The target is 5-carboxymethyl-2-hydroxymuconate isomerase from Rhodobacterales: MPQADFSYSSQLTLDASAILATIETVVSAIDSGAGQCKGRAHPIKDTHHTHALLRLRMLNKPHRDDAFMQALLAELQTALTPLIPSPCILGIELGFLEPHYASTTLD

The starting nanobody, numbered sequentially along its chain, is: QLQLVESGGGLVQAGGSMRLSCAASGTYFVLLMGWHRQAPGKQRELVAKILTGYTSYDDSVKGRFTISRDNTKNTVYLQMNSLKVEDTAVYYCAALFVDGGVYRYWGQGTQVTVSS

The two are predicted to dock like this:
């Protein structure tokens, strides 16, 4: 159950829904065991410099070793670059969810 | 509208090789490309997929098939070596592209027949 936070300078004209769907598509393609990627886009009014940041957190599982995470990082960078207007500094940070994490479906 | 055109299918003897090609028409950003196959009476199954550089294969074809793409042509290839009778199927190209969302498109399929 990956969690994705995509923060960006609000003067950037981009399609946030397409970016979030792209993040999920890349994750699902590389990690068949990943569930839905819970994505959020945060337009930020005041930023120092023009930039965007993806923070992607996923459960710590044995197959998500350093080589796996480096491959995922590279693919996310390649997939997102054409979707973000230039000039812009794009940061991507991959990490693991904390051990005390719960997900509950509310029907 | 995105169109996918497969080519390269046909008849081949077991142990032989074949290369499939699939070209995506248009100027869209194509995120993920891949090959699926459907044997008679079976469900369509994933054979191989490729993002920009990352590749993934079904276990039944690992070591025998190689997927690659040419991003300048939006074209994906499947090199199939050491073909077996069990590889006989209709092979479908698939692509996901981004244009206000993420969309999946299928080719019309190409027959691959492996004779013993």
């Amino acid at each position: 159950m990956p969690q994705a936070d995509f923060s960006y300078s609000s003067q950037l004209t981009l399609d946030a829904s397409a970016i979030l769907a792209t993040i999920e598509t890349v994750v699902s393609a590389i990690d068949s065991g990943a569930g839905q990627c819970k994505g959020r886009a945060h337009p930020i009014k005041d930023t120092h410099h023009t930039h965007a940041l993806l923070r992607l957190r996923m459960l710590n599982k044995p197959h998500r070793d350093d080589a796996f995470m480096q491959a995922l990082l590279a693919e996310l960078q390649t997939a997102l670059t054409p979707l973000i207007p230039s000039p812009c500094i794009l940061g991507i940070e991959l990490g693991f969810l904390e051990p005390h994490y719960a997900s509950t479906t509310l029907d | 509208q995105l169109q996918l055109v497969e080519s390269g299918g046909g008849l081949v003897q077991a142990g032989g090789s074949m290369r499939l090609s699939c070209a995506a028409s248009g100027t869209y950003f194509v995120l993920l490309m891949g090959w699926h196959r459907q044997a008679p009476g079976k469900q369509r199954e994933l054979v191989a997929k490729i993002l920009t550089g990352y590749t993934s294969y079904d276990d039944s074809v690992k070591g025998r098939f190689t997927i690659s793409r040419d991003n300048t042509k939006n074209t994906v290839y499947l090199q199939m070596n050491s073909l077996k009778v069990e590889d006989t199927a209709v092979y479908y190209c698939a692509a996901l592209f981004v244009d206000g969302g993420v969309y999946r498109y299928w080719g019309q399929g190409t027959q691959v027949t492996v004779s013993s």

All structures and binding changes here are computed rather than measured, and reflect how a structure prediction model rates each mutant's interface.

The first mutant carries Y54->R in the binder's CDR2 and is computed to be strongly unfavorable. The tyrosine lies against target I30 and E75, hydrogen-bonds to the backbone of I30, and bonds to E75 through its own backbone. With arginine, the binder cannot be placed reliably. A positive charge might seem to suit the nearby glutamate, but it apparently cannot substitute for the ring and its hydroxyl.

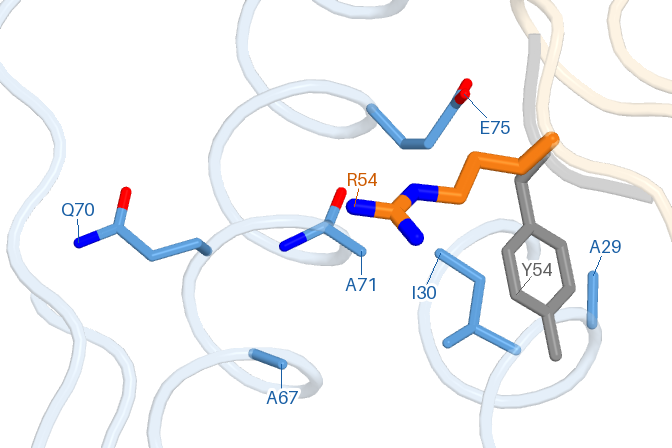
Y54->R laid onto the earlier design's pose near target I30 and E75, with the old side chain gray, the new one orange and target residues blue. Here and below, any dashes link polar atoms that lie close in one sampled model; the discussion ignores those that don't recur across predictions.

L51->Y, also in CDR2, is computed to be unfavorable. The leucine nestles among target A29, I30 and E75, whereas the mutant's binding geometry is uncertain. A plausible reading is that this space accommodates a branched aliphatic group better than a long, rigid ring.

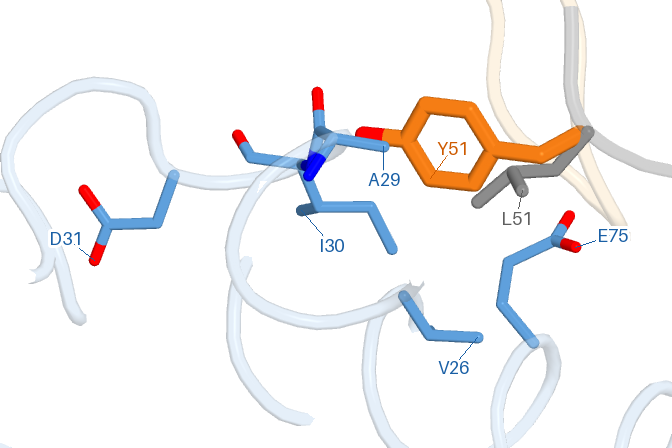
L51->Y laid onto the earlier design's pose, beside target V26, A29, I30 and E75.

In CDR3, the computed effect of V102->F is unfavorable. The valine rests on target A21, a small side chain on a helix, and phenylalanine leaves the model unsure how the proteins meet. The ring may be too bulky for such a close approach.

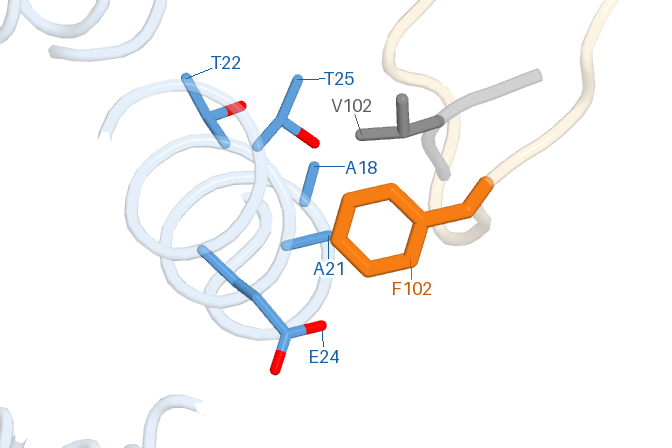
V102->F with target A18, A21, T22 and T25.

The CDR2 replacement G53->R is computed to be favorable and is carried forward. Arginine keeps the hydrogen bond that the glycine's backbone makes to target E75, so the direct contacts do not explain the gain. A positive charge near that glutamate may help, as may a less flexible loop.

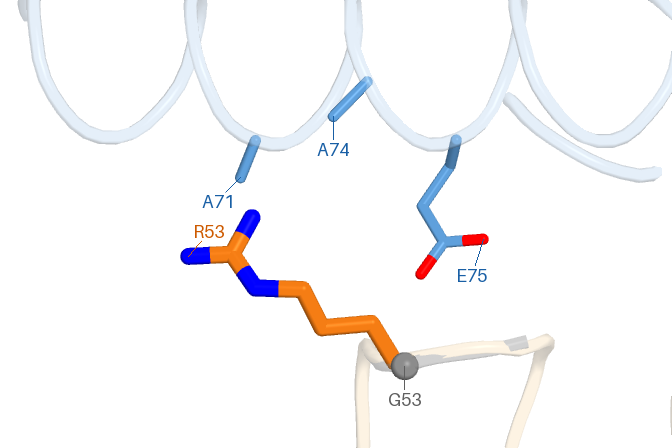
G53->R with target A71, A74 and E75.

On this new background, L31->Q in CDR1 is computed to be unfavorable. Leucine spans target T22, T25, V26 and A79, bridging helical segments, while glutamine only grazes the threonines. Binder F29 also loses its hold on target A79 and P82. A polar amide seems poorly suited to this methyl-rich surface.

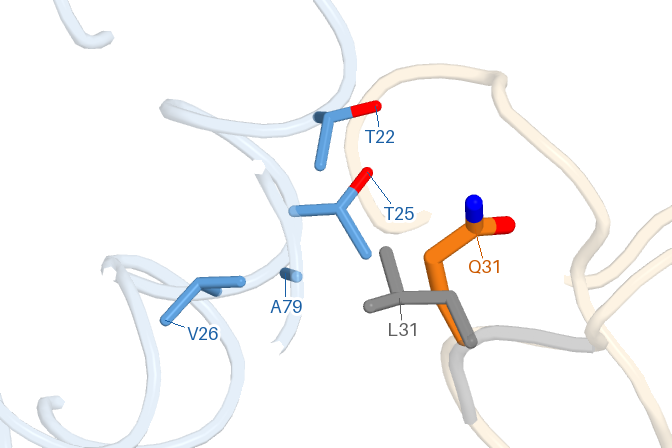
L31->Q with target T22, T25, V26 and A79.

D99->S in CDR3 is computed to be essentially neutral and is not kept. The aspartate sits near the like charge of target D15, and serine removes that pairing while only brushing target A18. The repulsion probably costs little, perhaps because solvent screens it.

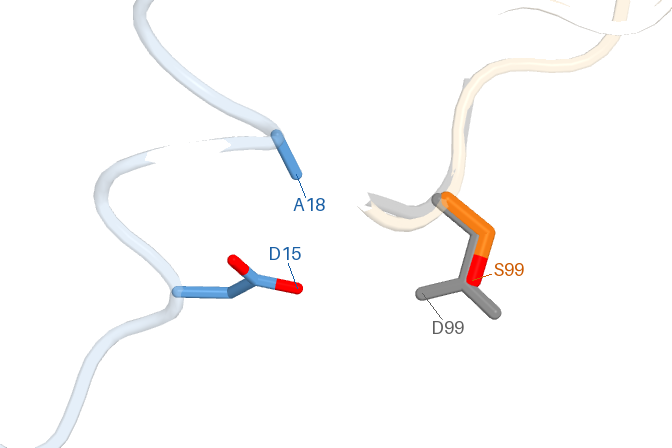
D99->S with target D15 and A18.

Y54->R, now made beside binder R53, is computed to be strongly unfavorable. The tyrosine's packing and hydrogen bonds at target I30 and E75 again give way to a complex with no dependable arrangement. Arginine's benefit at the neighboring position evidently does not extend to a site where the aromatic ring does the packing.

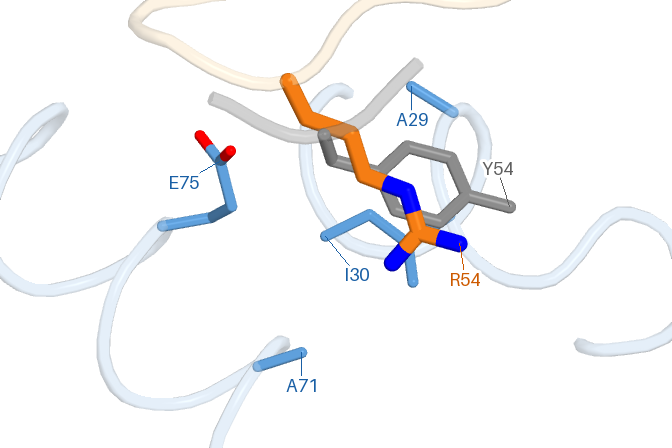
Y54->R with target A29, I30, A71 and E75.

The mutant with F29->Y in CDR1 is computed to be strongly favorable and becomes the best design so far. Phenylalanine lies against target A79 and P82. Tyrosine preserves those contacts, reaches L83 and hydrogen-bonds to the backbone of A79. The added hydroxyl likely anchors the ring, supplying a directional bond without giving up nonpolar surface.

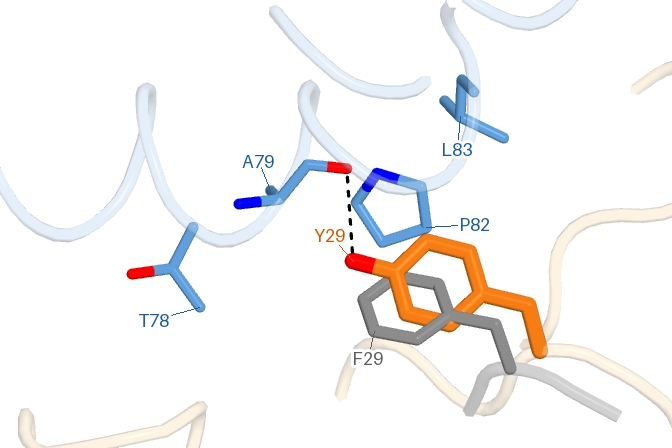
F29->Y with target T78, A79, P82 and L83.

For Y103->P in CDR3, the computed result is strongly unfavorable. Neither residue makes lasting contact with the target, but the interface shifts elsewhere. Binder Y29 loses its bond to target A79 and its contact with L83, and binder K49 no longer rests on target A29, although binder L51 gains target V26. Proline restricts the backbone and lacks an amide hydrogen, so it may distort the loop and reseat the binder.

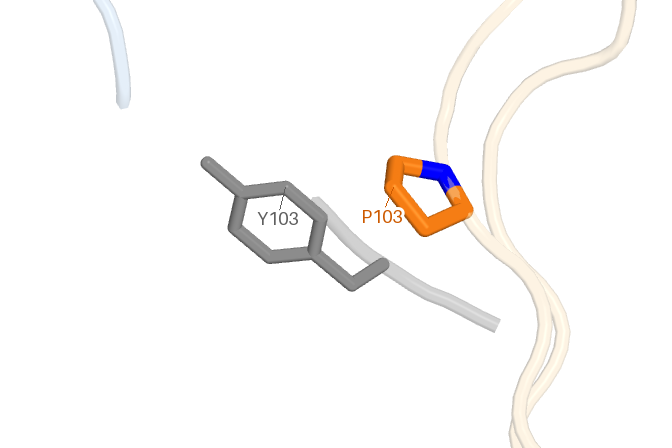
Y103->P, with no target residue close enough to be drawn.

Y29->L is computed to be unfavorable relative to the best design so far. Leucine still meets target P82 and L83 but gives up both the packing and the hydrogen bond at A79. Hydrophobicity alone appears to do only part of the tyrosine's job.

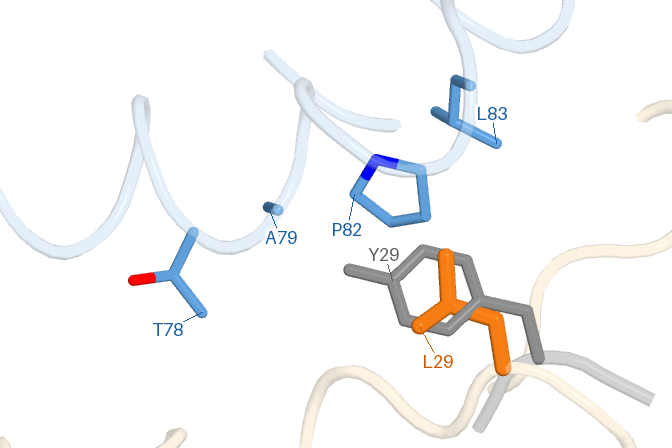
Y29->L with target T78, A79, P82 and L83.

Back in CDR2, T52->L is computed to be highly unfavorable. Threonine leans on target T78 while its backbone hydrogen-bonds to E75. Leucine touches T78 and A79 but loses that bond. Meanwhile, binder L31 parts from target A79 and binder L51 picks up target V26. The larger side chain may displace the loop and compete with L31 for the same surface.

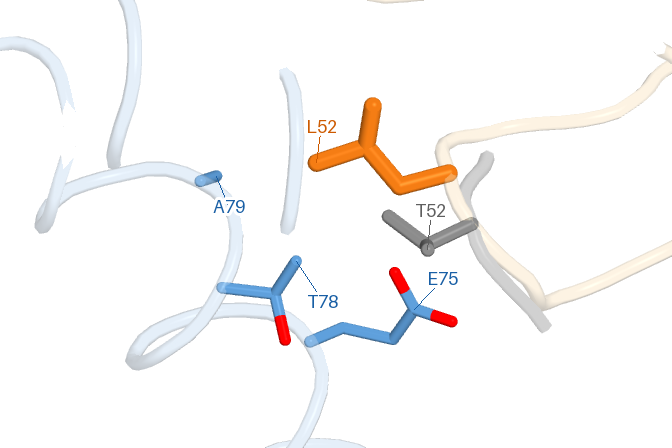
T52->L with target E75, T78 and A79.

The CDR3 replacement V98->N has a large unfavorable computed effect. Valine lightly touches target A18, T22 and L83, whereas asparagine hydrogen-bonds to T22. Binder L51 gains target V26, but binder Y29 loses its bond to target A79 and its contact with L83. The new polar bond seems to come at the expense of a better arrangement nearby.

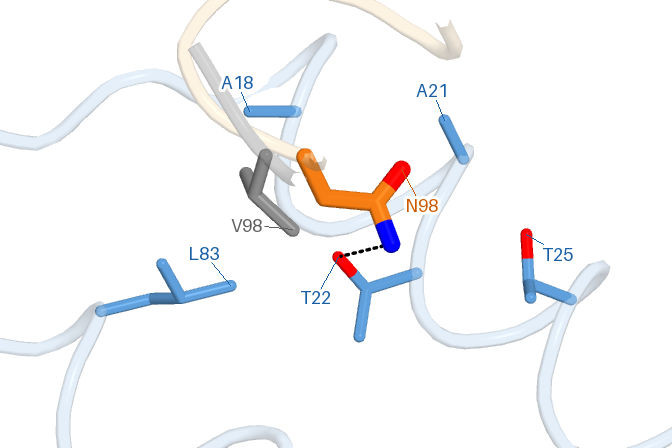
V98->N with target A18, T22 and L83.

L32->P in CDR1 is computed to be strongly unfavorable. Leucine covers target A29, and with proline the model finds no convincing way to dock the binder. Besides shortening the side chain, proline may bend the loop that presents binder Y29 and L31.

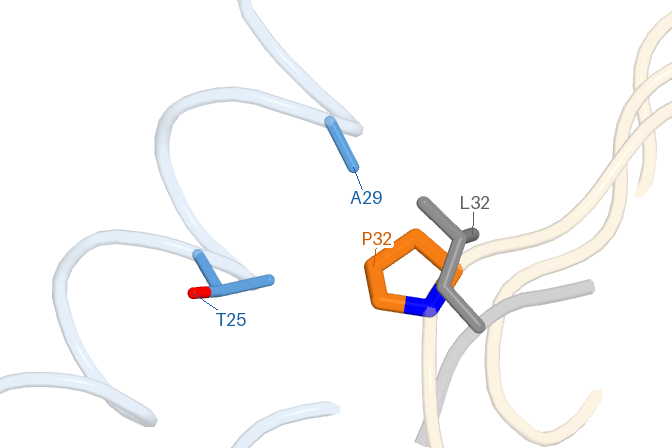
L32->P with target T25 and A29.

With L96->D in CDR3, the computed change is favorable, and this mutant becomes the best design so far. Both side chains only skim target T25, but binder L31 and L51 now reach target V26. Closer seating of these leucines may account for the gain. The L51 contact cannot be sufficient alone, since it also appears in unfavorable mutants.

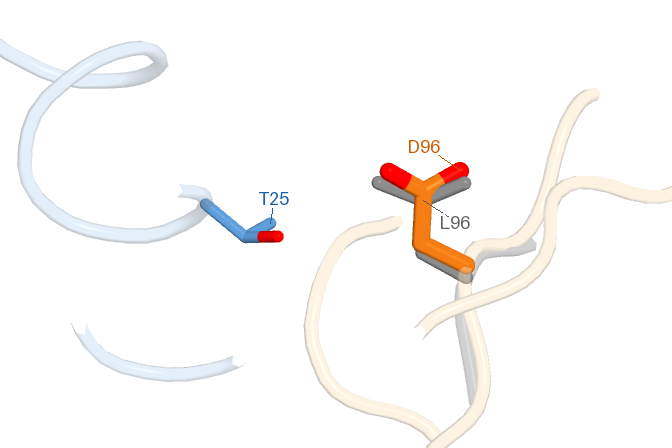
L96->D with target T25.

The charge reversal R104->E in CDR3 is computed to be very unfavorable. Neither side chain engages the target persistently, and the contacts offer no explanation. Altered electrostatics within the binder, which now carries D96, is one possibility.

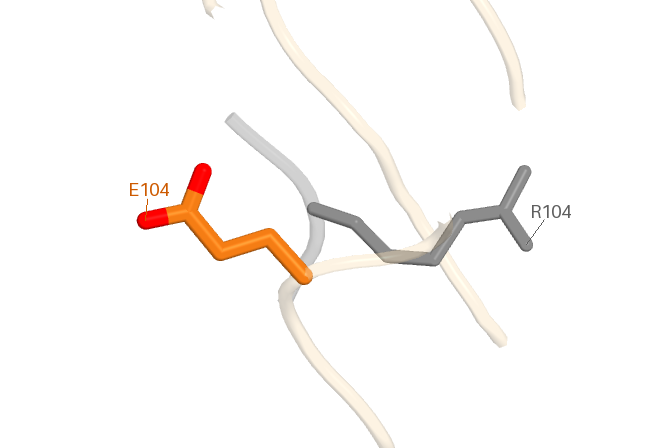
R104->E, with no target residue near enough to appear.

G100->P, in the same loop, is computed to be unfavorable. Glycine grazes target D15, S17 and A18, while proline retains only a faint touch on D15. The loop may need a backbone shape that proline's ring does not readily allow.

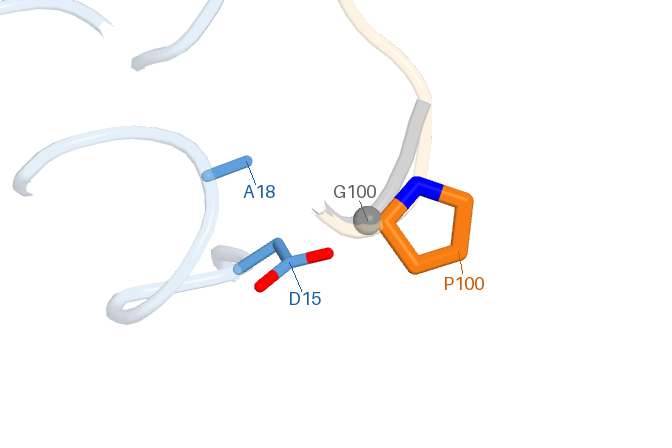
G100->P with target D15 and A18.

G100->N makes no appreciable computed difference, so glycine stays. Asparagine keeps the same light contacts with target D15, S17 and A18. There seems to be room for a side chain here, which suggests that proline's difficulty lies in its backbone.

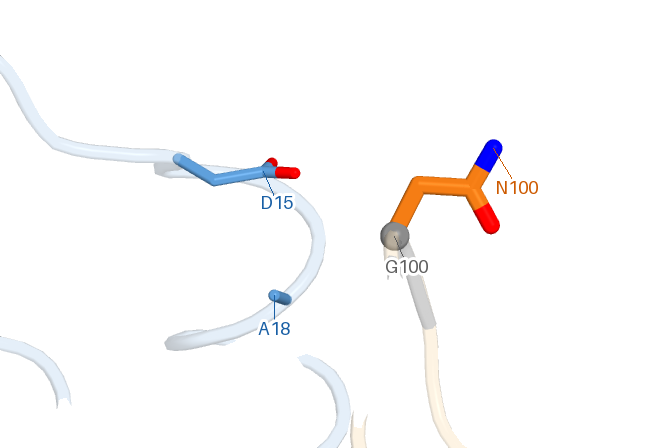
G100->N with target D15 and A18.

In CDR1, Y29->E is computed to be unfavorable. Glutamate keeps contact with target P82 but loses the packing against A79 and L83 and the bond to the A79 backbone. Binder L31 also slips off target V26. A carboxylate cannot donate a hydrogen bond to a backbone carbonyl, and its charge is probably ill suited to this nonpolar patch.

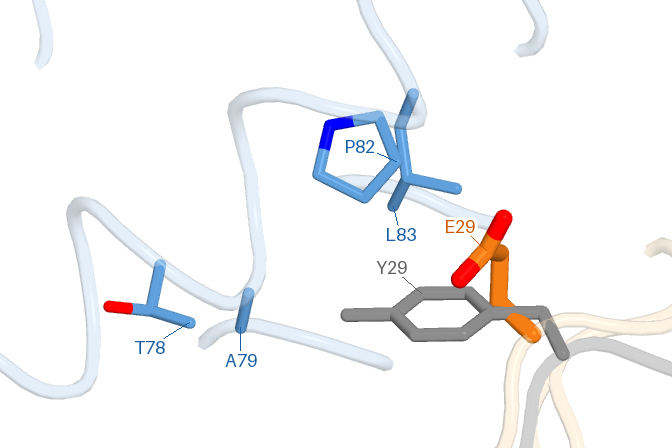
Y29->E with target T78, A79, P82 and L83.

The best design overall carries F29->Y/G53->R/L96->D and is computed to be far more favorable than the start, with a confidently predicted interface: QLQLVESGGGLVQAGGSMRLSCAASGTYYVLLMGWHRQAPGKQRELVAKILTRYTSYDDSVKGRFTISRDNTKNTVYLQMNSLKVEDTAVYYCAADFVDGGVYRYWGQGTQVTVSS

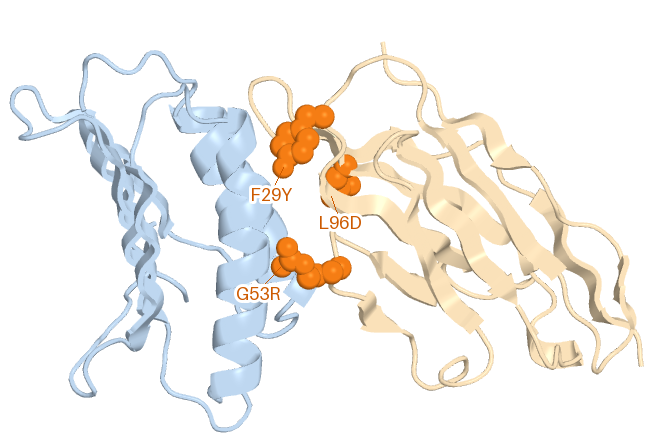
The whole final complex, with the target pale blue, the binder pale orange and the side chains that differ from the start as orange spheres.

The predictions favor a binder that covers this target's helical surface with nonpolar side chains and secures them with hydrogen bonds involving the backbone. In CDR1, tyrosine is the best residue tried at position 29, lying against target A79, P82 and L83 and bonding to A79. Binder leucines 31, 32 and 51 together cover target T22, T25, V26, A29 and I30, while binder K49 bonds to the backbone of target A29. In CDR2, the preferred run is a compact T52, a positive R53 and an aromatic Y54, whose backbones hold target E75. In the final model, R53 also hydrogen-bonds to target T78.

In CDR3, the predictions favor small nonpolar valines at 98 and 102, facing target L83 and A21 respectively, and aspartate over leucine at 96. Serine at 99 and asparagine at 100 are tolerated without benefit. The replacements to avoid in the binder are polar or charged groups in place of the packing residues at 29, 31, 54 and 98, added bulk at 51, 52 and 102, proline at 32, 100 and 103, and charge reversal at 104. Binder Y103 and R104 are worth keeping even though neither steadily touches the target.